# Side-chain replacements in a minibinder for a Nocardia DUF4440 protein

The starting design is a helical minibinder of 92 residues, set against a DUF4440 domain-containing protein from Nocardia.

Target sequence: MLSGIEIVVMPGDPDLADVIEALHSDLAEWMGSNAPPKVFDRFANALHDEFSSVTTAGQVVDRDTLLAGVWSARNAQPGFDIAITDIEEIAQGGGILTVRFTAENRQGELRSRRLVTAVLINTDHGYLWRSVHETTTAPVE

Starting design: SEEERQKRRRAIAFAVSMLVNALVNHIDRVDPEKLDEARAKVAARLAEALEQFQLETEEDKEYARQQVEKLFRELVARIERRQRRYRRAKRQ

Modelled complex:
Amino acid sequence: MLSGIEIVVMPGDPDLADVIEALHSDLAEWMGSNAPPKVFDRFANALHDEFSSVTTAGQVVDRDTLLAGVWSARNAQPGFDIAITDIEEIAQGGGILTVRFTAENRQGELRSRRLVTAVLINTDHGYLWRSVHETTTAPVE
Amino acid sequence: SEEERQKRRRAIAFAVSMLVNALVNHIDRVDPEKLDEARAKVAARLAEALEQFQLETEEDKEYARQQVEKLFRELVARIERRQRRYRRAKRQ
């Protein structure tokens, strides 16, 4: 822009960070308390019908299996929380968004960190989680 | 049906693995001198989580218990290997 007009490009997408944090906040609330069923429903409805996950154990888990397991784990880890950091948009196009972020599970003194690559699908109803791939981080220090 | 039973077992195994994966990460990061304390905390956490699982049948509860016991044995083995490595390195 040679006319003195500045185009301000916001770093990152605030809606993207909210999407990632909302999913993990719902999961953490479900696993960490006697949350009402609507919390589980929000988590489940954020997942694409064909969602799958590659876990830190290297196993592919489909949507139905993941949701049945998550349902069973209601309040299994009282006070459980998940902190999201280092969100990075890796690629976008054709209604597909690929992101990377760090997720840290917390419960009391317990800490567990993983790197996540995820594929989100942009639909008329917002983003749906199509796929995640989780890897444990190397030990710090 | 057998197919439905296998689906429930896979879901239970996944739920247990989510719990244990966090504990493995913690064990790998704890100060080696505190690994005995970490073992006790892990055992207590697993027992508490098992009591909280929302499972409908006694068969499912028994399967969950078996999965927790299997993974706990793996965690103990991991702790013991780390303790042996630490003690060996400290003497050298």

Every structure and every verdict on binding here comes from prediction, not measurement.

The binder's first helix lays A11, F14, A15 and M18 along a target helix, with F14 also reaching strand residues T55 and V61 of the target. Its second helix pairs K41 with target E109, and the following loop brings F53 and Q54 against target residues 71 to 74. Each round alters the parent, the best design so far. Residues belong to the binder unless marked as the target's.

1. Is predicted binding worse or better with F14R and Q54H? Far worse. In the parent, F14 rests against target T55, V61 and L66, while Q54 hydrogen-bonds to the backbone of target W71 and S72. The variant cannot be placed reliably, so its contacts are unknown. A charged arginine probably suits that largely nonpolar patch poorly, though the histidine may share the blame.

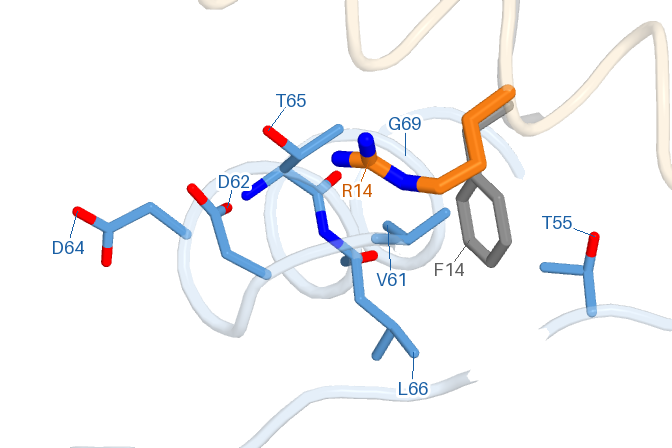
F14R laid onto the parent's pose near target T55, V61 and L66, with the old side chain gray, the new one orange and target residues blue. Dashes in these pictures mark polar contacts in a single prediction; a bond that most other predictions lack is treated as absent in the text.

2. Do R29T and Q52N reduce predicted binding? No, they increase it greatly, and this variant becomes the parent. T29, in the first helix, gives up the arginine's hydrogen bond to target T137. In the second helix, Q52 lies against target N75 and A76, whereas the shorter N52 hydrogen-bonds to the backbone of the former and still touches the latter. A better-placed amide may explain the gain, but neither replacement is tested alone.

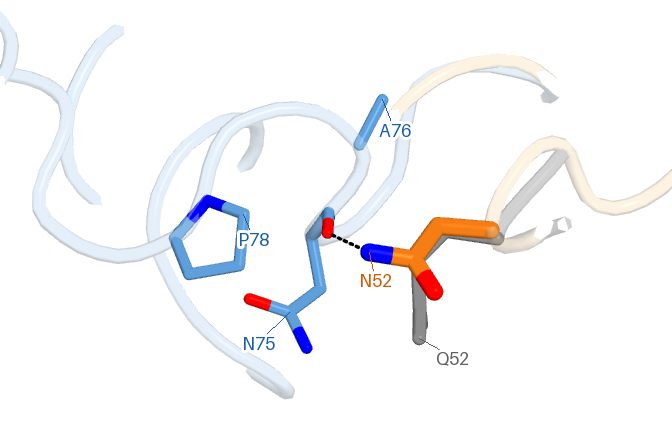
Q52N beside target N75, A76 and P78.

3. Does the variant with N21D and D28Y enhance predicted binding? No, it reduces it. Both first-helix positions only graze the target in the parent. D21 now hydrogen-bonds to target T56 and S112, and Y28 lies against target A138, P139 and E141, but N25 loses its hydrogen bond to target S112. That loss, or the cost of drawing a carboxylate out of water, may outweigh the added contacts.

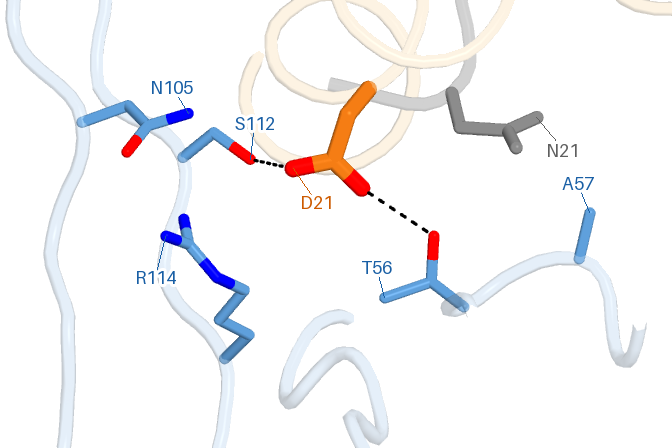
N21D among target T56, A57, S112 and R114.

4. Is modelled binding worse or better with A11W and D28M? Far worse. A11 touches target A68, and tryptophan extends that contact to target T65, G69 and S72. M28 settles against target P139, while Q54 loses its hydrogen bond to the backbone of target R74. A plausible reading is that the helices lie too close at position 11 to accept a bulky ring comfortably.

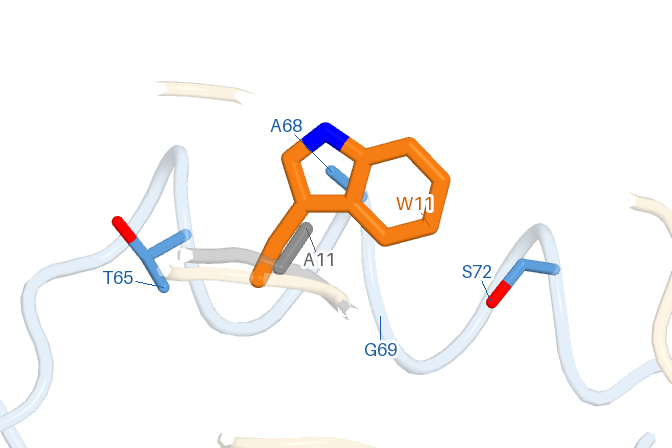
A11W facing target T65, A68, G69 and S72.

5. Do A11V and F53L reduce predicted binding? No, it holds about level, and the parent stays. V11 keeps the contact with target A68 and adds target T65. In the loop, L53 retains target A73 but no longer reaches target A76. Both sites seem to tolerate a modest nonpolar change, unless a gain at one hides a loss at the other.

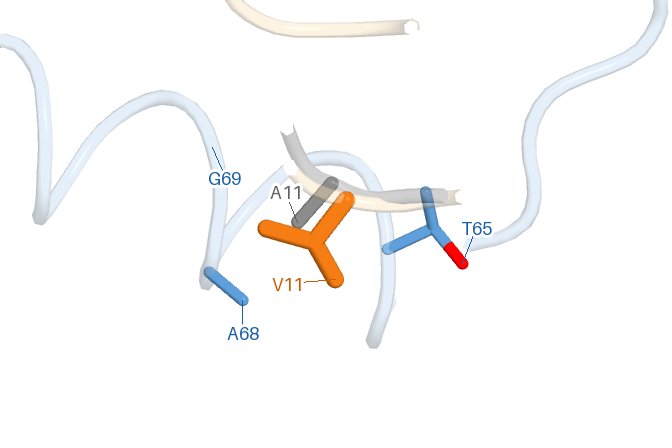
A11V facing target T65, A68 and G69.

6. Do L19E, N52D and F53H together enhance computed binding? No, they reduce it sharply. E19 still touches target Q77, and H53 still touches target A73 and A76, but both put polar groups where nonpolar ones sat. D52 loses the hydrogen bond to the backbone of target N75, as might be expected when an amide donor becomes a carboxylate. Any of these changes could be costly.

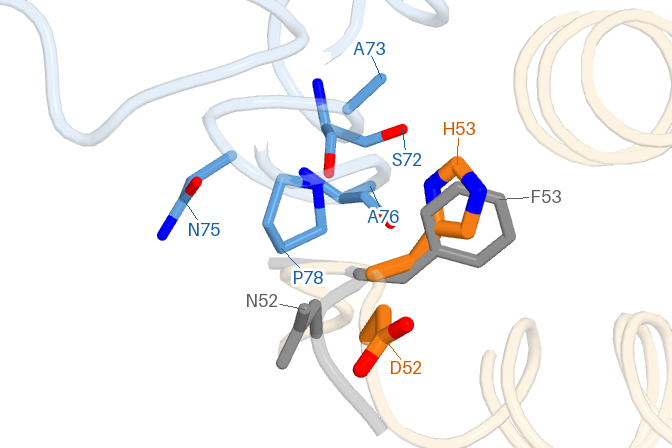
N52D and F53H near target A73, N75 and A76.

7. Is binding expected to be worse or better with A11L, E48D and L55A? Far worse. In the parent, A11 meets target A68, E48 lies against target P78, and loop residue L55 skims target S72. No dependable arrangement emerges for the variant, so its contacts cannot explain the result. Crowding by L11 would be consistent with the tryptophan variant failing and the smaller valine being tolerated.

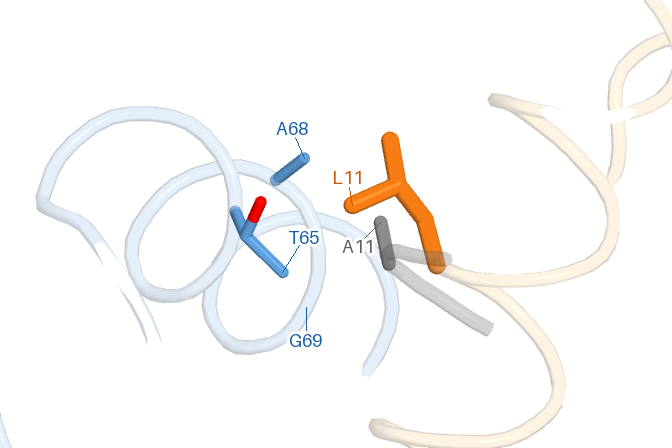
A11L beside target T65, A68 and G69.

8. Do F14S and A49I reduce predicted binding? Yes, greatly. Where the phenylalanine ring spans target T55, V61 and L66, serine only brushes target V61. In the second helix, I49 presses against target Q77 in place of alanine's light touch on target A76. Vacating the nonpolar patch is a likely cost, although added bulk at position 49 may matter too.

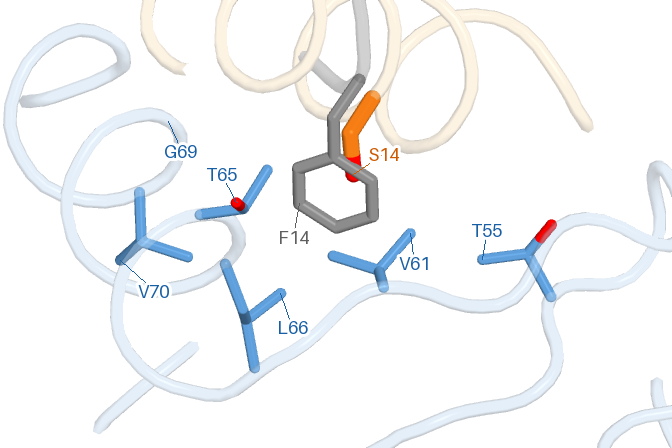
F14S among target T55, V61, L66 and V70.

9. Does the variant with R10M, L23Q and E48M enhance predicted binding? Yes, and it becomes the parent. The contacts at these sites hardly change: position 10 still skims target T65, position 23 skims target L110, and position 48 rests on target P78. Uncharged methionine may suit that proline ring better than glutamate does. Q54 also rearranges its hydrogen bonds, so the source of the gain is uncertain.

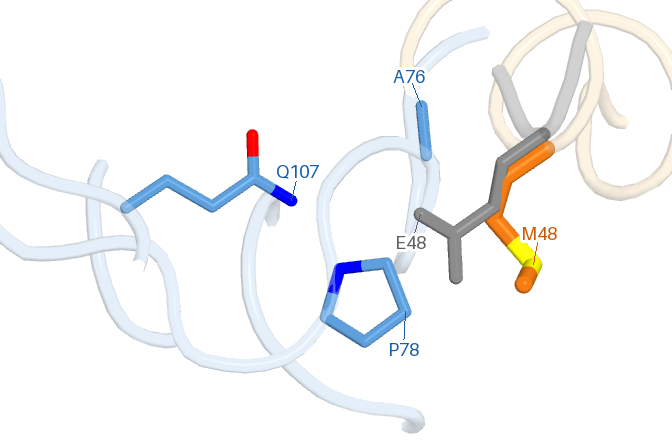
E48M near target A76, P78 and Q107.

10. Is computed binding worse or better with M18Q and A49Q? Far worse. M18 lies against target M31, whereas the similarly sized but polar Q18 finds no lasting partner. Q49 trades alanine's contact with target A76 for a hydrogen bond to target Q107. The new bond apparently cannot repay the lost nonpolar contact.

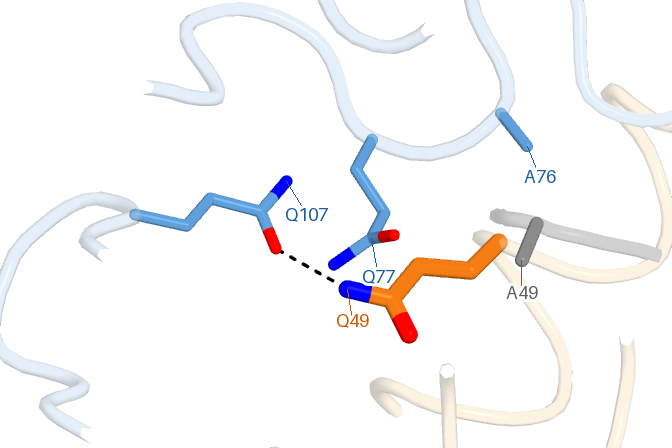
A49Q near target A76, Q77 and Q107.

11. Do R45L and Q54F reduce modelled binding? Yes, by a wide margin. L45, in the second helix, touches target L110 as the arginine does. F54 keeps the main-chain hydrogen bond with target S72 and leans on target W71, but its ring cannot make glutamine's hydrogen bonds to target R74 and the target W71 backbone. Their loss is the more visible explanation, though R45L may contribute.

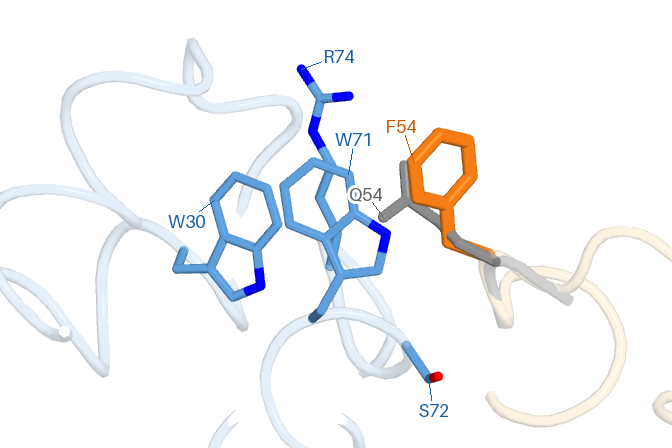
Q54F among target W30, W71, S72 and R74.

12. Do N25D, K41L and Q54K enhance predicted binding? No, it falls steeply. D25, in the first helix, preserves asparagine's hydrogen bonds to target S112 and R113. L41 abandons the salt bridge with target E109, and K54 loses the hydrogen bonds to target W71 and R74. Lysine also brings a positive charge near that target arginine, so poorer charge matching may be part of the cost.

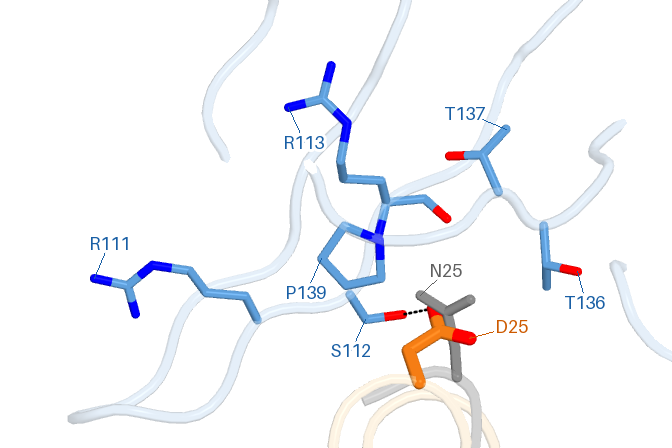
N25D near target R111, S112, R113 and T136.

13. Is predicted binding worse or better with N21P and Q23L? Better, and both pass into the new parent. P21 grazes target T56 and S112 much as asparagine does, and also brushes target R111. L23 restores the starting residue and stays at the edge of target L110. Proline usually strains a helix and might alter the shape of the first helix usefully here, but the contacts do not explain the improvement.

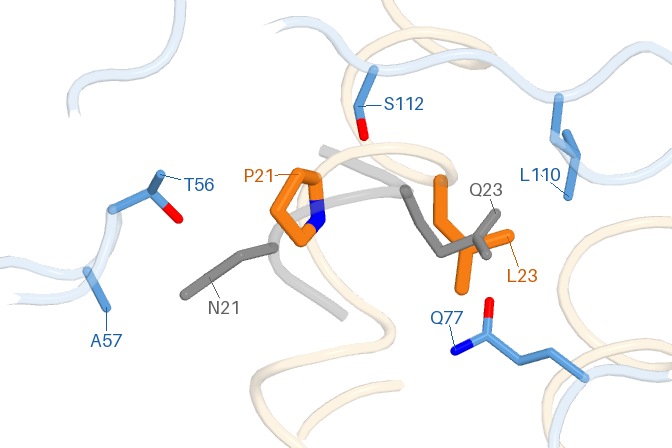
N21P and Q23L near target T56, Q77, L110 and S112.

14. Do A22P, R45V and A89R reduce expected binding? No, it is about unchanged, and the parent stays. P22, in the first helix, sits more firmly against target S112 than alanine does, while the short V45 keeps only a faint touch on target L110. Position 89, in the third helix, has no steady contact either way. K41 loses its salt bridge as Q54 regains hydrogen bonds, so gains and losses may cancel.

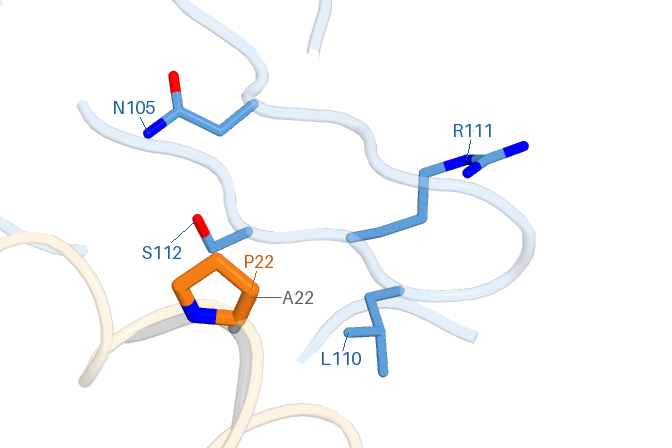
A22P beside target N105, L110, R111 and S112.

15. Does the variant with K7Q and K41R enhance predicted binding? No, binding is essentially unaltered, and neither replacement is kept. K7 has no lasting contact in this parent, and Q7 only skims target D64 and T65. R41 maintains lysine's salt bridge with target E109, suggesting that either positive side chain can serve.

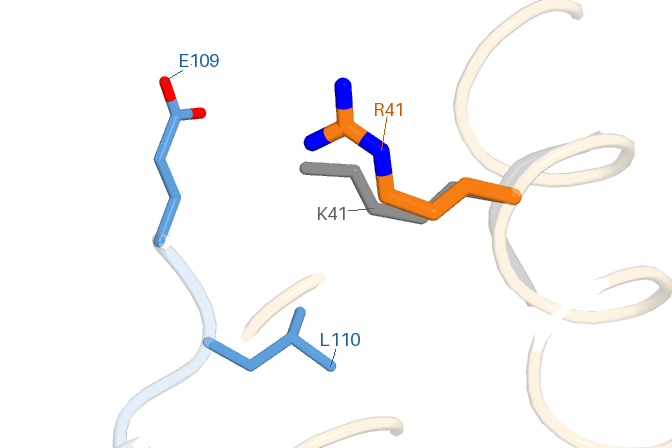
K41R beside target E109 and L110.

16. Is modelled binding worse or better with A22Q and Q54E? Neither; it is about the same, and the parent stands. Q22 reaches beyond alanine's light contacts to hydrogen-bond with target Q77, N105 and S112. E54 keeps the main-chain bond with target S72 and adds a salt bridge to target R74. These polar groups must shed water to pair up, which may consume what the new bonds provide.

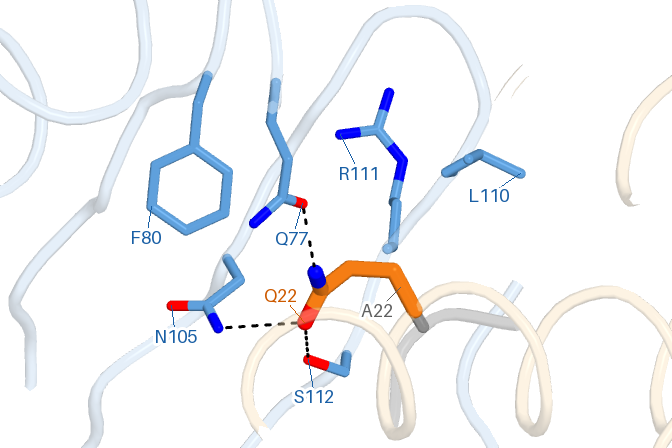
A22Q among target Q77, N105, L110 and S112.

17. Do F14M and A49D reduce predicted binding? Yes, greatly. M14 keeps target L66 and meets target G69, but lets go of target T55 and V61. D49 puts a charge where alanine fits against target A76, and that contact fades. A flexible chain may be a poor substitute for the broad ring, although the aspartate could also account for the drop.

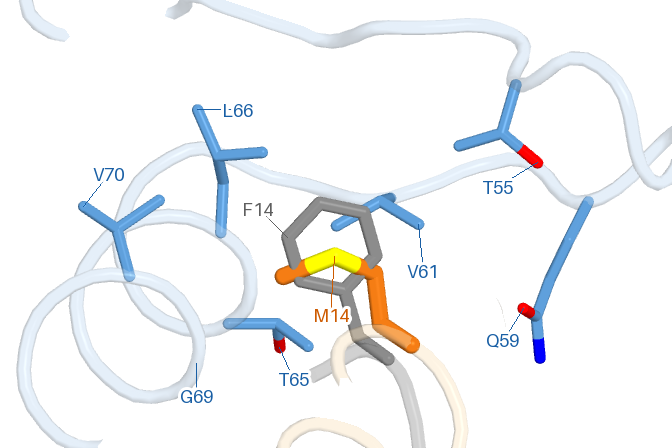
F14M among target T55, V61, L66 and G69.

The best design is the variant from round 13, with predicted binding far better than the start's. It carries R10M, N21P, R29T, E48M and Q52N, and its interface is modelled with confidence.

Final design: SEEERQKRRMAIAFAVSMLVPALVNHIDTVDPEKLDEARAKVAARLAMALENFQLETEEDKEYARQQVEKLFRELVARIERRQRRYRRAKRQ

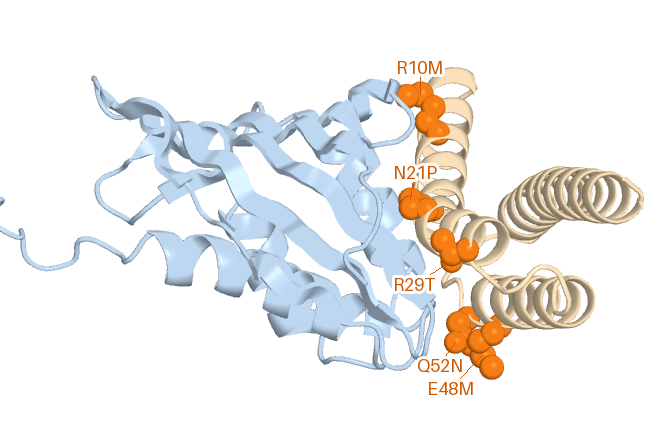
The final complex, with the target pale blue, the binder pale orange and side chains that differ from the start as orange spheres.

Against this target, the predictions favor a nonpolar face on the first helix: phenylalanine at 14 over target T55, V61 and L66, methionine at 18 against target M31 and V70, leucine at 19, and small residues at 11 and 15. Around target A73 to P78, they favor methionine at 48, alanine at 49, asparagine at 52 to bond with the target backbone, and a nonpolar residue at 53. Glutamine or glutamate suits position 54 beside target R74. Lysine or arginine at 41 pairs with target E109, though that bridge appears dispensable. N25 supplies a hydrogen bond to the target backbone, while P21 and T29 accompany gains without making close contacts.

The predictions disfavor variants that remove the ring at 14, put large side chains at 11 or 49, make 18, 19 or 53 polar, or place an aromatic or positive residue at 54. Because the replacements come in groups, each of these preferences is an inference. Overall, preserving the close nonpolar fit appears to matter more for predicted binding than adding hydrogen bonds.